A tryptophan, the second of an adjacent pair in one loop, sat in the middle of the binding site on this target, a bacterial RidA family protein. The binder was a 94-residue helical minibinder. Every structure and every effect of a substitution described here came from computational prediction, not measurement.

Target sequence: MLDRYYLRPNDMWWRVENDELLYTPIVVVRGAEHSHVYLSGQLSRLPSGEVVGIGDMRAEIRQICENIKTGLNHVGATFDDVTRTATYVVAEHVEEYYAASAERFRYFKNVRPTSTVVPVVRLGKIECRVEIECEAIIESDRLPLEAMKQWMI

Starting binder: SPEEALAEIVRQFAKKLKEVLEKFAKKNPGSGGASNKRWREKLLIALRRFVQRFLKDPDVRAIAKNAGVSPSEVAAALSEPLLEGKMEFLEENA

Predicted starting complex, target first:
């Protein structure tokens, strides 16, 4: 049997559109022994929605990784549990991204997940040049279910 | 001090949160309360919008800036009072 947990933490950016819950920043699919964690794509945005690191690719990547860290922590995961990343980069900034992408190693200290980098025309926030989405897999008994329930509805 | 600034911001947040919840209850009296999924969704949306407005409030930003408190630290400090107020409100409208 699969359980699905939809979390909307206060300390992450996510948006409401037209009086509707547009999407969920964190979804956990809990299996018997292993659970799959899905994070929505992270931009260099503070929980308020404000963009940081404009014009500074290293700062942008660091903030994205801090946001990923926050999301992983809500579900008892760490960067060691991340199995896949997908990175979307505004096309004219791809080389700048590669030059700065080592900032991720401050976070991915022990593992290198699968990685896809896709150049795009633009992102959903015009000031942002990089978006990273992550998937993780953890042992189901590591999920902090009581803490997670506080952020569900 | 940073600690005093955060405490003041949290006090203001908790006070305004009570006002938002009272207004929400007045506007949504006949929906069956916390057992109603649409009612809970409307509450979550109202709380989300309130948090966004609060984090962008110039007075709140000034308190934080003058004490060297980052915007991320402010946002993190709001989680406990938000959850406490929400849980209490859900219990009262069960």
């Amino acid at each position: 049997m699969l359980d699905r947990y939809y979390l909307r933490p206060n300390d992450m950016w996510w948006r409401v559109e037209n009086d509707e819950l547009l999407y969920t920043p964190i979804v956990v699919v809990r299996g018997a022994e292993h659970s799959h964690v899905y994070l929505s794509g992270q931009l260099s945005r503070l929980p308020s929605g404000e963009v940081v690191g404009i014009g500074d690719m290293r700062a942008e990547i660091r903030q994205i990784c801090e946001n990923i860290k926050t999301g992983l922590n809500h579900v008892g995961a760490t960067f060691d549990d991340v199995t896949r990343t997908a990175t979307y980069v505004v096309a004219e900034h791809v080389e700048e991204y590669y030059a700065a992408s080592a900032e991720r190693f401050r976070y991915f200290k022990n593992v290198r997940p699968t990685s896809t980098v896709v150049p795009v025309v633009r992102l959903g926030k015009i000031e942002c040049r990089v978006e990273i989405e992550c998937e993780a897999i953890i042992e189901s008994d590591r999920l902090p279910l009581e803490a997670m329930k506080q952020w569900m509805i | 001090s940073p600690e005093e600034a955060l405490a003041e911001i949290v006090r203001q947040f908790a006070k305004k949160l009570k006002e938002v919840l009272e207004k929400f209850a007045k506007k949504n009296p006949g929906s069956g309360g916390a057992s109603n999924k649409r009612w809970r969704e409307k509450l979550l949306i109202a709380l989300r919008r309130f948090v966004q407005r609060f984090l962008k409030d110039p007075d709140v930003r000034a308190i934080a800036k003058n004490a060297g408190v980052s915007p991320s630290e402010v946002a993190a400090a709001l989680s406990e009072p938000l959850l406490e107020g929400k849980m209490e409100f859900l219990e009262e409208n069960a």

Each variant was compared with the parent sequence, meaning the best design up to that point. All substitutions were in the binder.

The first variant was R38K/L44F, both in helix 2. R38 had formed a salt bridge with the target's E20, and L44 had rested against the target's W14, L21 and I153. The pair gave a predicted gain and became the parent sequence. K38 kept no lasting contact, while F44 met the target's R8, W14 and I153. The larger ring may have filled this mostly hydrophobic patch better, although neither substitution was tested alone.

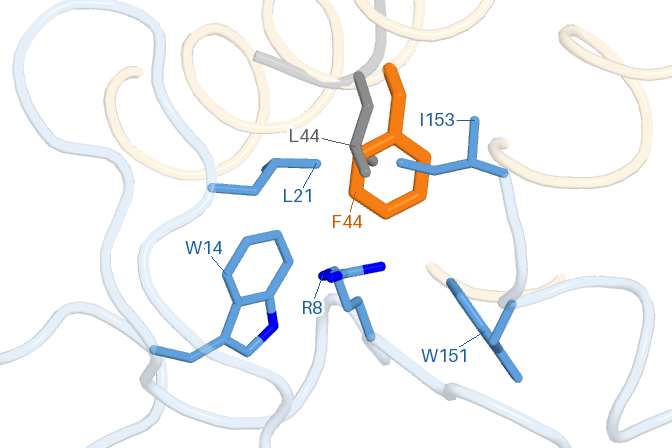
L44F beside target R8, W14, L21 and I153, with the old side chain gray, the new one orange and target residues blue. Only one of the repeated predictions is pictured each time, with dashes for its possible hydrogen bonds; the description keeps to bonds found in a majority of the models.

Next came F44N/V51I, replacing that same phenylalanine and a helix 2 valine that lay against the target's N10. The predicted effect was strongly negative, and the variant was dropped. It could not be placed reliably on the target, so there were no new contacts to read. A small polar amide was plausibly a poor substitute for a ring beside tryptophan and isoleucine, though the extra bulk at 51 may also have mattered.

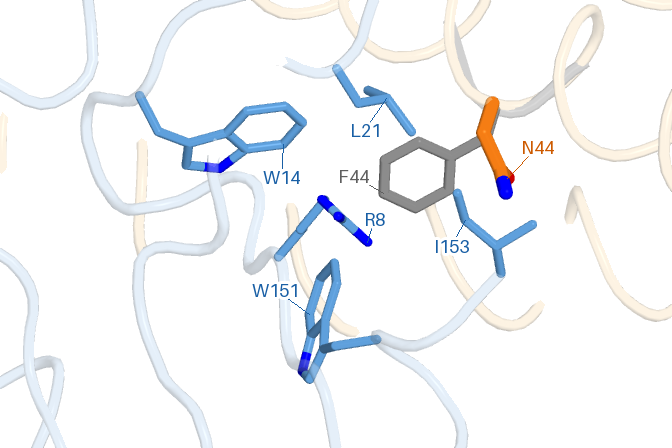
F44N overlaid on the parent's pose, near target R8, W14 and I153.

I45K/Q52D/P71T changed three separate spots. In helix 2, I45 had covered the target's V16, D19 and L21, while Q52 touched target W13 and S48 and hydrogen-bonded to the P47 backbone. P71, in helix 4, had leaned on target L46. This variant came out far behind in the prediction. No dependable binding arrangement emerged, possibly because it put charges where neutral side chains had been packed, and shielding a charge from water is costly.

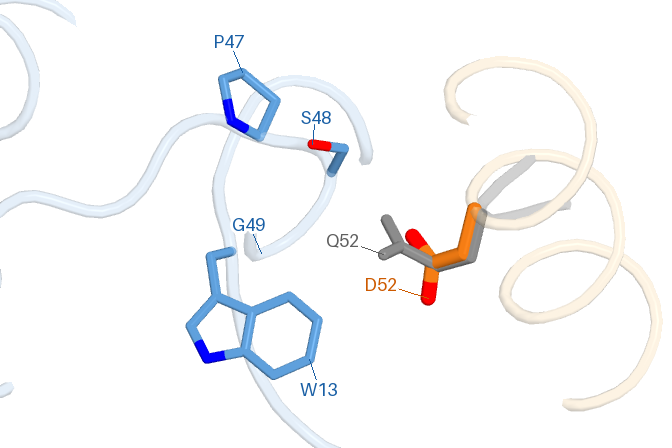
Q52D superimposed on the parent's pose, with target W13, P47 and S48.

In E41V/R61K/L83F, the outgoing residues were E41 against target L21, R61 of helix 3 paired with target E50, and L83 of helix 4 against target Q150 and W151. The prediction was essentially unchanged, so the parent sequence stayed. V41 touched target L21 and I153, K61 preserved the salt bridge, and F83 touched only target Q150. Keeping the charge at 61 and the hydrophobic character at 83 probably made the set tolerable.

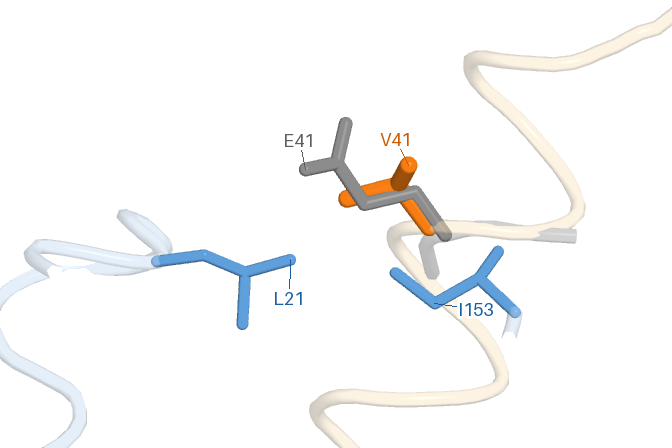
E41V next to target L21 and I153.

L55Q/K86R altered a helix 2 leucine lying on the target's P47 and S48, and a helix 4 lysine hydrogen-bonded to the target's Q150 backbone. The result was a large predicted loss. Q55 retained target S48 but lost P47, and R86 bonded to the backbone of target M152 instead. Proline offers a nonpolar ring that suits leucine better than glutamine, which was one likely explanation.

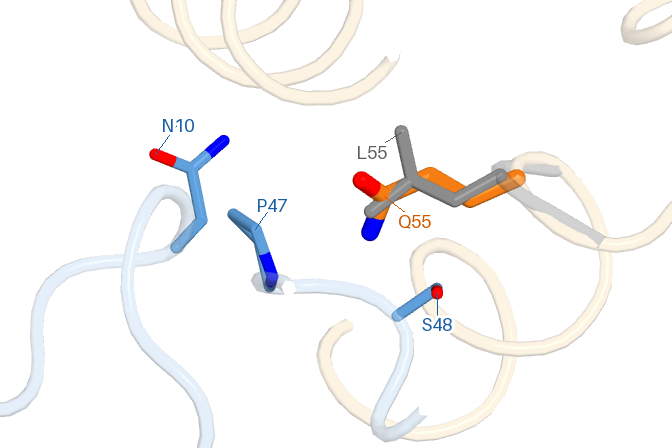
L55Q with target N10, P47 and S48.

F44L/R48N/L83V followed. F44 had contacted target R8, W14 and I153, and L83 target Q150 and W151. R48, in helix 2, had lain along target W14 while hydrogen-bonding to N10 and the backbone of M12 and W14. The combination was computed to be unfavorable and was set aside. N48 still touched target W14 but made none of those bonds, and V83 lost target Q150, whereas L44 kept the ring's partners. Asparagine may simply have been too short to reach the loop backbone.

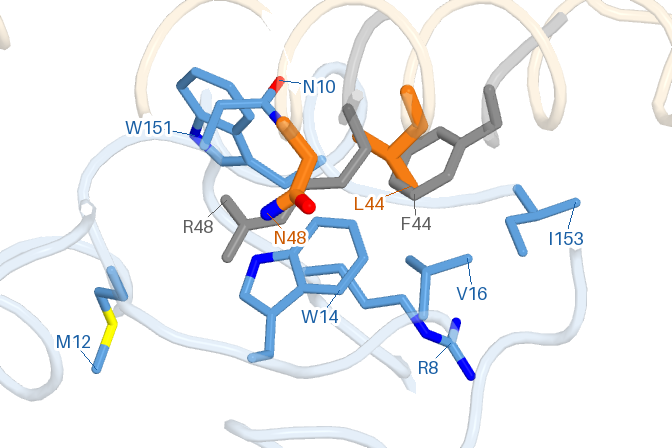
F44L and R48N among target R8, N10, M12, W14 and I153.

With R49V/L82W/K86Q, the contacts in play were the salt bridge from R49 in helix 2 to target D19, the packing of L82 in helix 4 against target N10 and W151, and the bond from K86 to the target's Q150 backbone. A large predicted loss followed. Neither V49 nor Q86 held on to the target, while W82 kept the same neighbors as leucine. Removing long, positive side chains from their polar partners seemed the likeliest cause, though crowding by tryptophan could not be excluded.

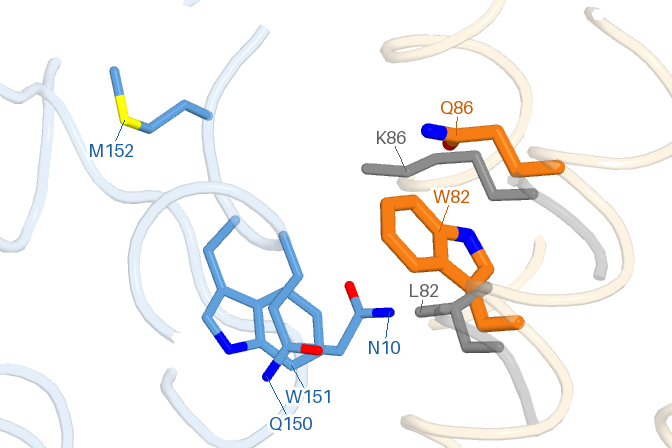
L82W and K86Q near target N10, Q150 and W151.

S72E/A75V stayed within helix 4, where S72 had only grazed the target's L46, P47 and Q63, and A75 had nestled against target D11 and P47. It came out behind in the prediction. E72 found no stable partner. V75 kept alanine's contacts, but the binder's P71 lost target L46, and its S79 and L82 lost target W151. That pattern suggested that added bulk had nudged the helix away from the surface.

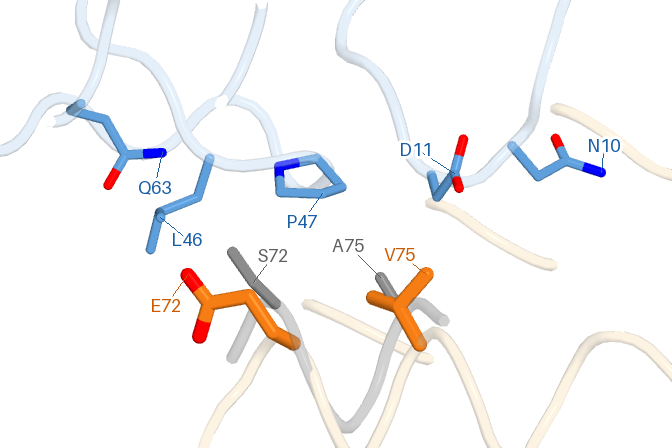
A75V and S72E with target D11, L46, P47 and Q63.

E41D/L83M/K86D replaced the glutamate touching target L21, the leucine touching target Q150 and W151, and the lysine bonded to the Q150 backbone. It was expected to be a much weaker binder, and its position on the target was too uncertain to interpret. The charge reversal at 86 was a reasonable suspect, since aspartate is short and cannot donate a hydrogen bond to a backbone carbonyl.

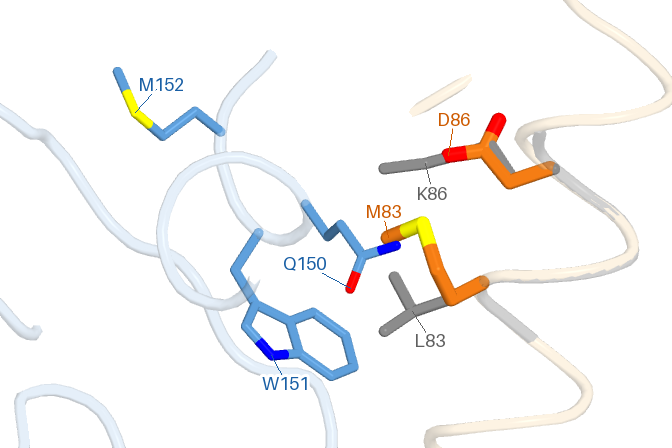
L83M and K86D laid over the parent's pose, beside target Q150, W151 and M152.

R48Q/S72T/A76S exchanged the arginine that engaged target N10, M12 and W14, along with two small helix 4 residues. S72 had brushed target L46, P47 and Q63, and A76 had brushed target D11. The predicted effect was positive, and all three substitutions entered the parent sequence. Q48 bonded to the target's M12 backbone and packed against W14 and V16, while T72 and S76 made only glancing contact. Elsewhere, the binder's R40 reached target I153, and F44 traded target W14 for M152. Glutamine apparently had the reach that asparagine lacked, but the contacts did not single out the source of the gain.

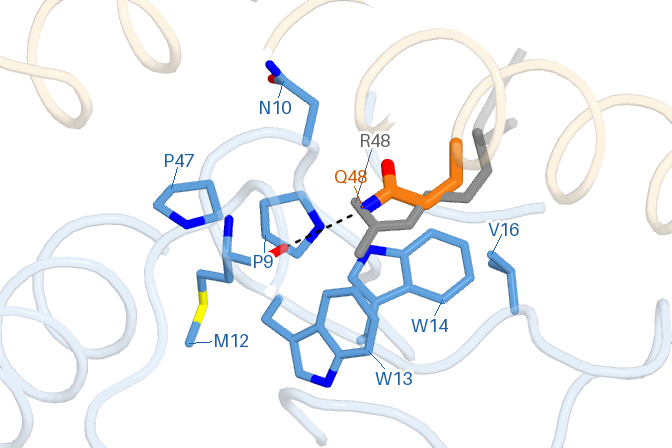
R48Q facing target N10, M12, W14 and V16.

In F54V/K86R/A94S, only K86 had a regular partner, the target's Q150 backbone. F54 in helix 2 and A94 at the binder's terminus had none. This variant came out ahead in the prediction and was carried forward as the parent sequence. R86 kept the backbone bond, V54 and S94 stayed off the target, and the binder's I45 picked up target V16. These contacts did not really explain the gain. They did show that arginine could be accommodated at 86, which pointed toward L55Q in the earlier L55Q/K86R loss.

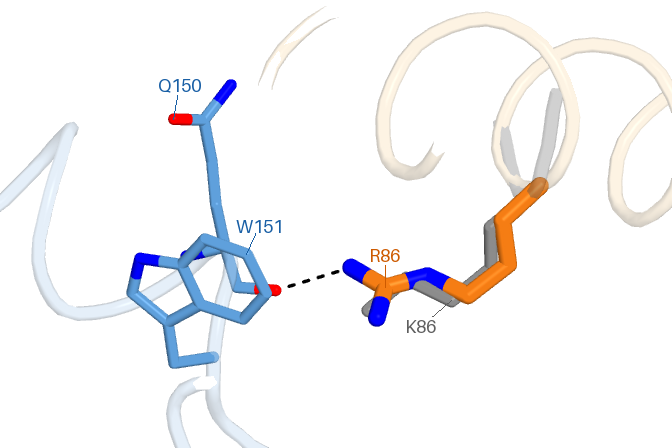
K86R alongside target Q150 and W151.

R40H/R61M/S79N involved three helices. R40 had rested on target I153, R61 had paired with target E50, and S79 had hydrogen-bonded to target N10 while touching W151. The set was computed to be highly unfavorable. H40 scarcely reached target I153, M61 lost the salt bridge, and N79 bonded to target D11 in place of N10. The missing charge at 61 was a plausible cause, given that lysine had been tolerated there, but all three positions had changed their contacts.

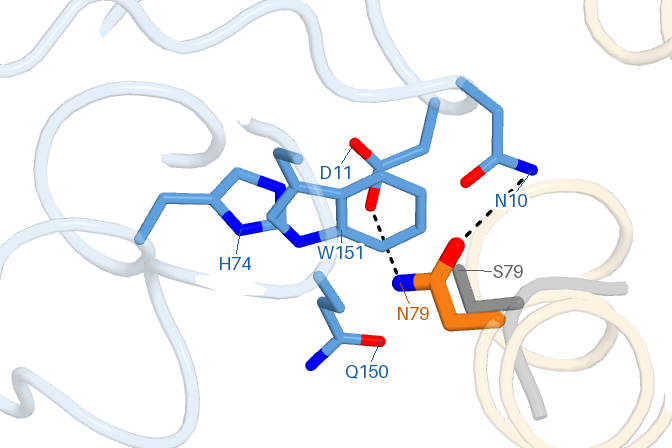
S79N with target N10, D11 and W151.

Then came Q52E/S79H. In this parent, Q52 lay against target W13 and bonded to the W14 backbone, and S79 sat between target N10 and W151. The predicted loss was large, and no trustworthy complex was obtained. Glutamate has glutamine's shape but adds a charge and lacks its hydrogen bond donor, and histidine needs much more room than serine. Either could have disrupted the fit.

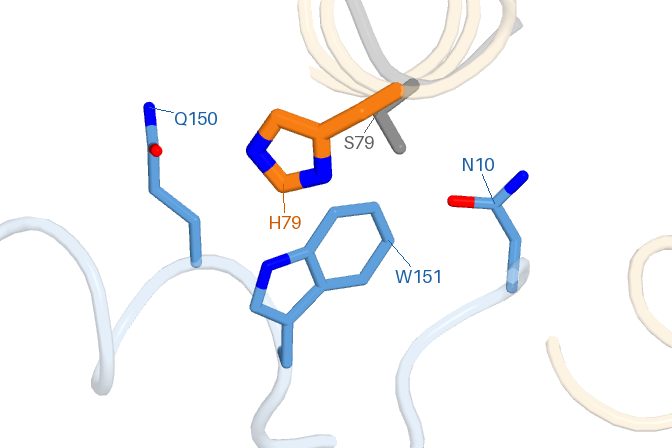
S79H overlaid on the parent's pose, near target N10, Q150 and W151.

F44A/S76R/L83F took out the ring touching target M152 and I153, the serine now bonded to target D11, and the leucine on target Q150 and W151. The prediction put it far behind the parent sequence. A44 contacted target N10 and W14, R76 formed a salt bridge with target E66, and F83 met target A147 and W151. Meanwhile, the binder's Q48 lost its bond to the target's M12 backbone. Shrinking one side chain and enlarging others probably reseated the binder, and the new salt bridge did not compensate.

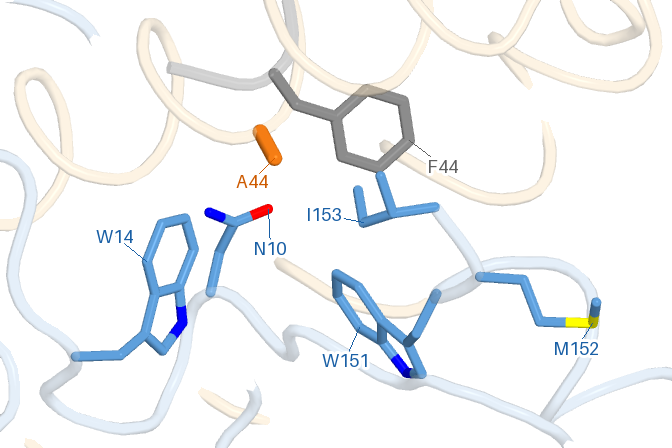
F44A among target N10, W14, M152 and I153.

R40E/L55V changed two well-separated points on helix 2, R40 against target I153 and L55 against target P47 and S48. Here the predicted effect was sharply negative. E40 had no persistent contact, and V55 touched only target S48. Like glutamine before it, valine lost target P47, suggesting that position 55 needed reach as well as hydrophobicity, although the charge reversal at 40 could have contributed.

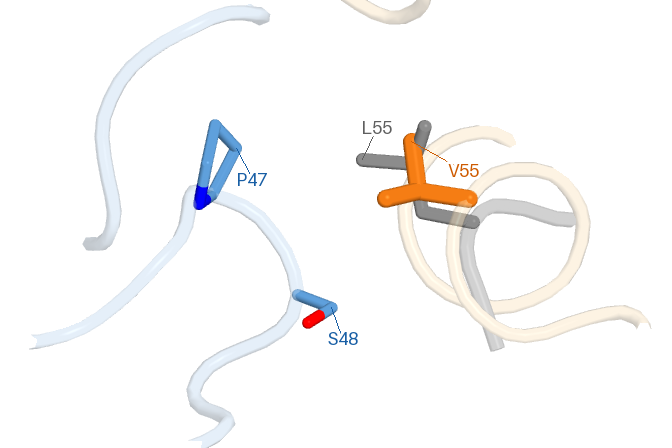
L55V beside target P47 and S48.

L78F/R86H, both in helix 4, replaced a leucine that skimmed target N10 and the arginine bonded to the target's Q150 backbone. A far weaker binder was expected from this pair. F78 still only skimmed target N10, and H86 lost the hydrogen bond. The binder's Q48, V51 and Q52 also lost contacts with the target's tryptophan loop. Histidine was probably too short to stand in for lysine or arginine, and the ring at 78 may have disturbed the binder's own packing.

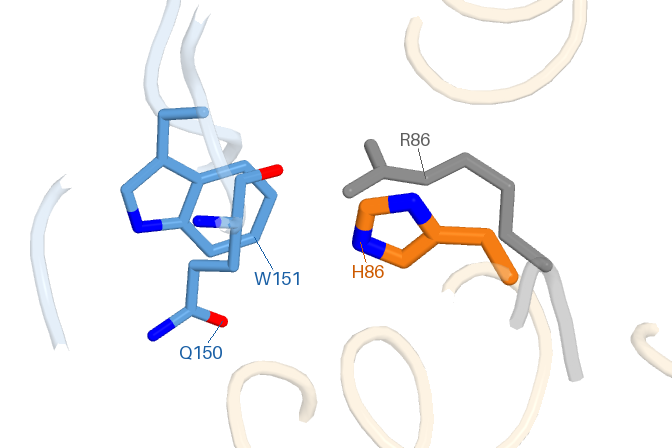
R86H with target Q150 and W151.

Q48M/A75H altered the glutamine that touched target W14 and bonded to the M12 backbone, and the alanine that fitted against target D11 and P47 with its own backbone bonded to N10. It was computed to be very unfavorable, with no credible placement on the target. Methionine cannot reproduce an amide's hydrogen bonding, and histidine was likely too large for so close an approach.

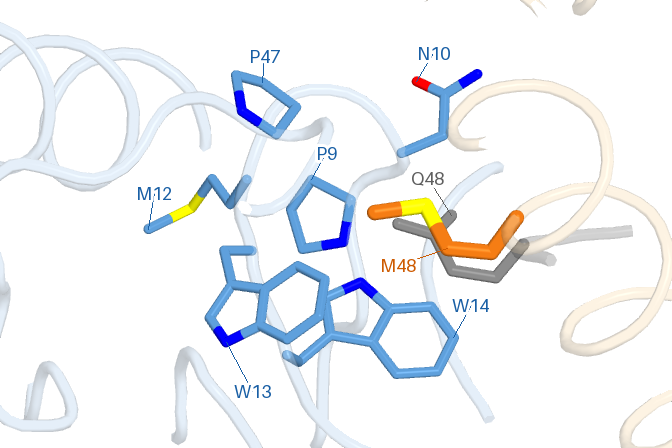
Q48M superimposed on the parent's pose, with target N10, M12 and W14.

The best design overall was therefore the one reached with F54V/K86R/A94S. It carried R38K/L44F/R48Q/F54V/S72T/A76S/K86R/A94S, came out far ahead of the starting binder in the prediction, and had a confidently modelled interface.

Final binder: SPEEALAEIVRQFAKKLKEVLEKFAKKNPGSGGASNKKWREKLFIALQRFVQRVLKDPDVRAIAKNAGVSPTEVASALSEPLLEGRMEFLEENS

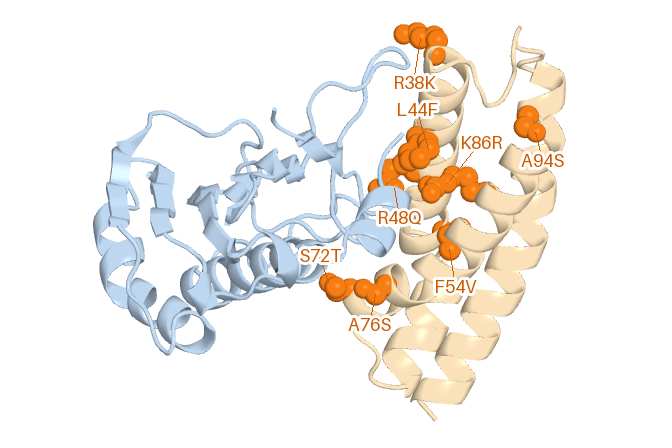
The whole final complex, with the target pale blue, the binder pale orange and side chains that differ from the start as orange spheres.

Since substitutions always came in groups, the preference at any single position remained an inference. On binder helix 2, the predictions favored sizable hydrophobic residues: phenylalanine at 44 against target M152 and I153, isoleucine at 45 over target V16 and L21, and leucine at 55 on target P47. Between them, they favored glutamines at 48 and 52, long enough to hydrogen-bond to the backbone of the target's tryptophan loop.

On helix 4, they favored small residues at 75, 76 and 79, close to target N10 and D11, and leucines at 82 and 83 against target W151. Around the edge, they favored positive side chains at 49 and 61 for target D19 and E50, arginine at 40 along target I153, and lysine or arginine at 86 for the target's Q150 backbone. The changes to avoid, by these predictions, were extra bulk at 75, 76 or 79, small side chains at 44, shortened or missing hydrogen bond donors at 48 and 86, and acidic residues at 40, 52 or 86.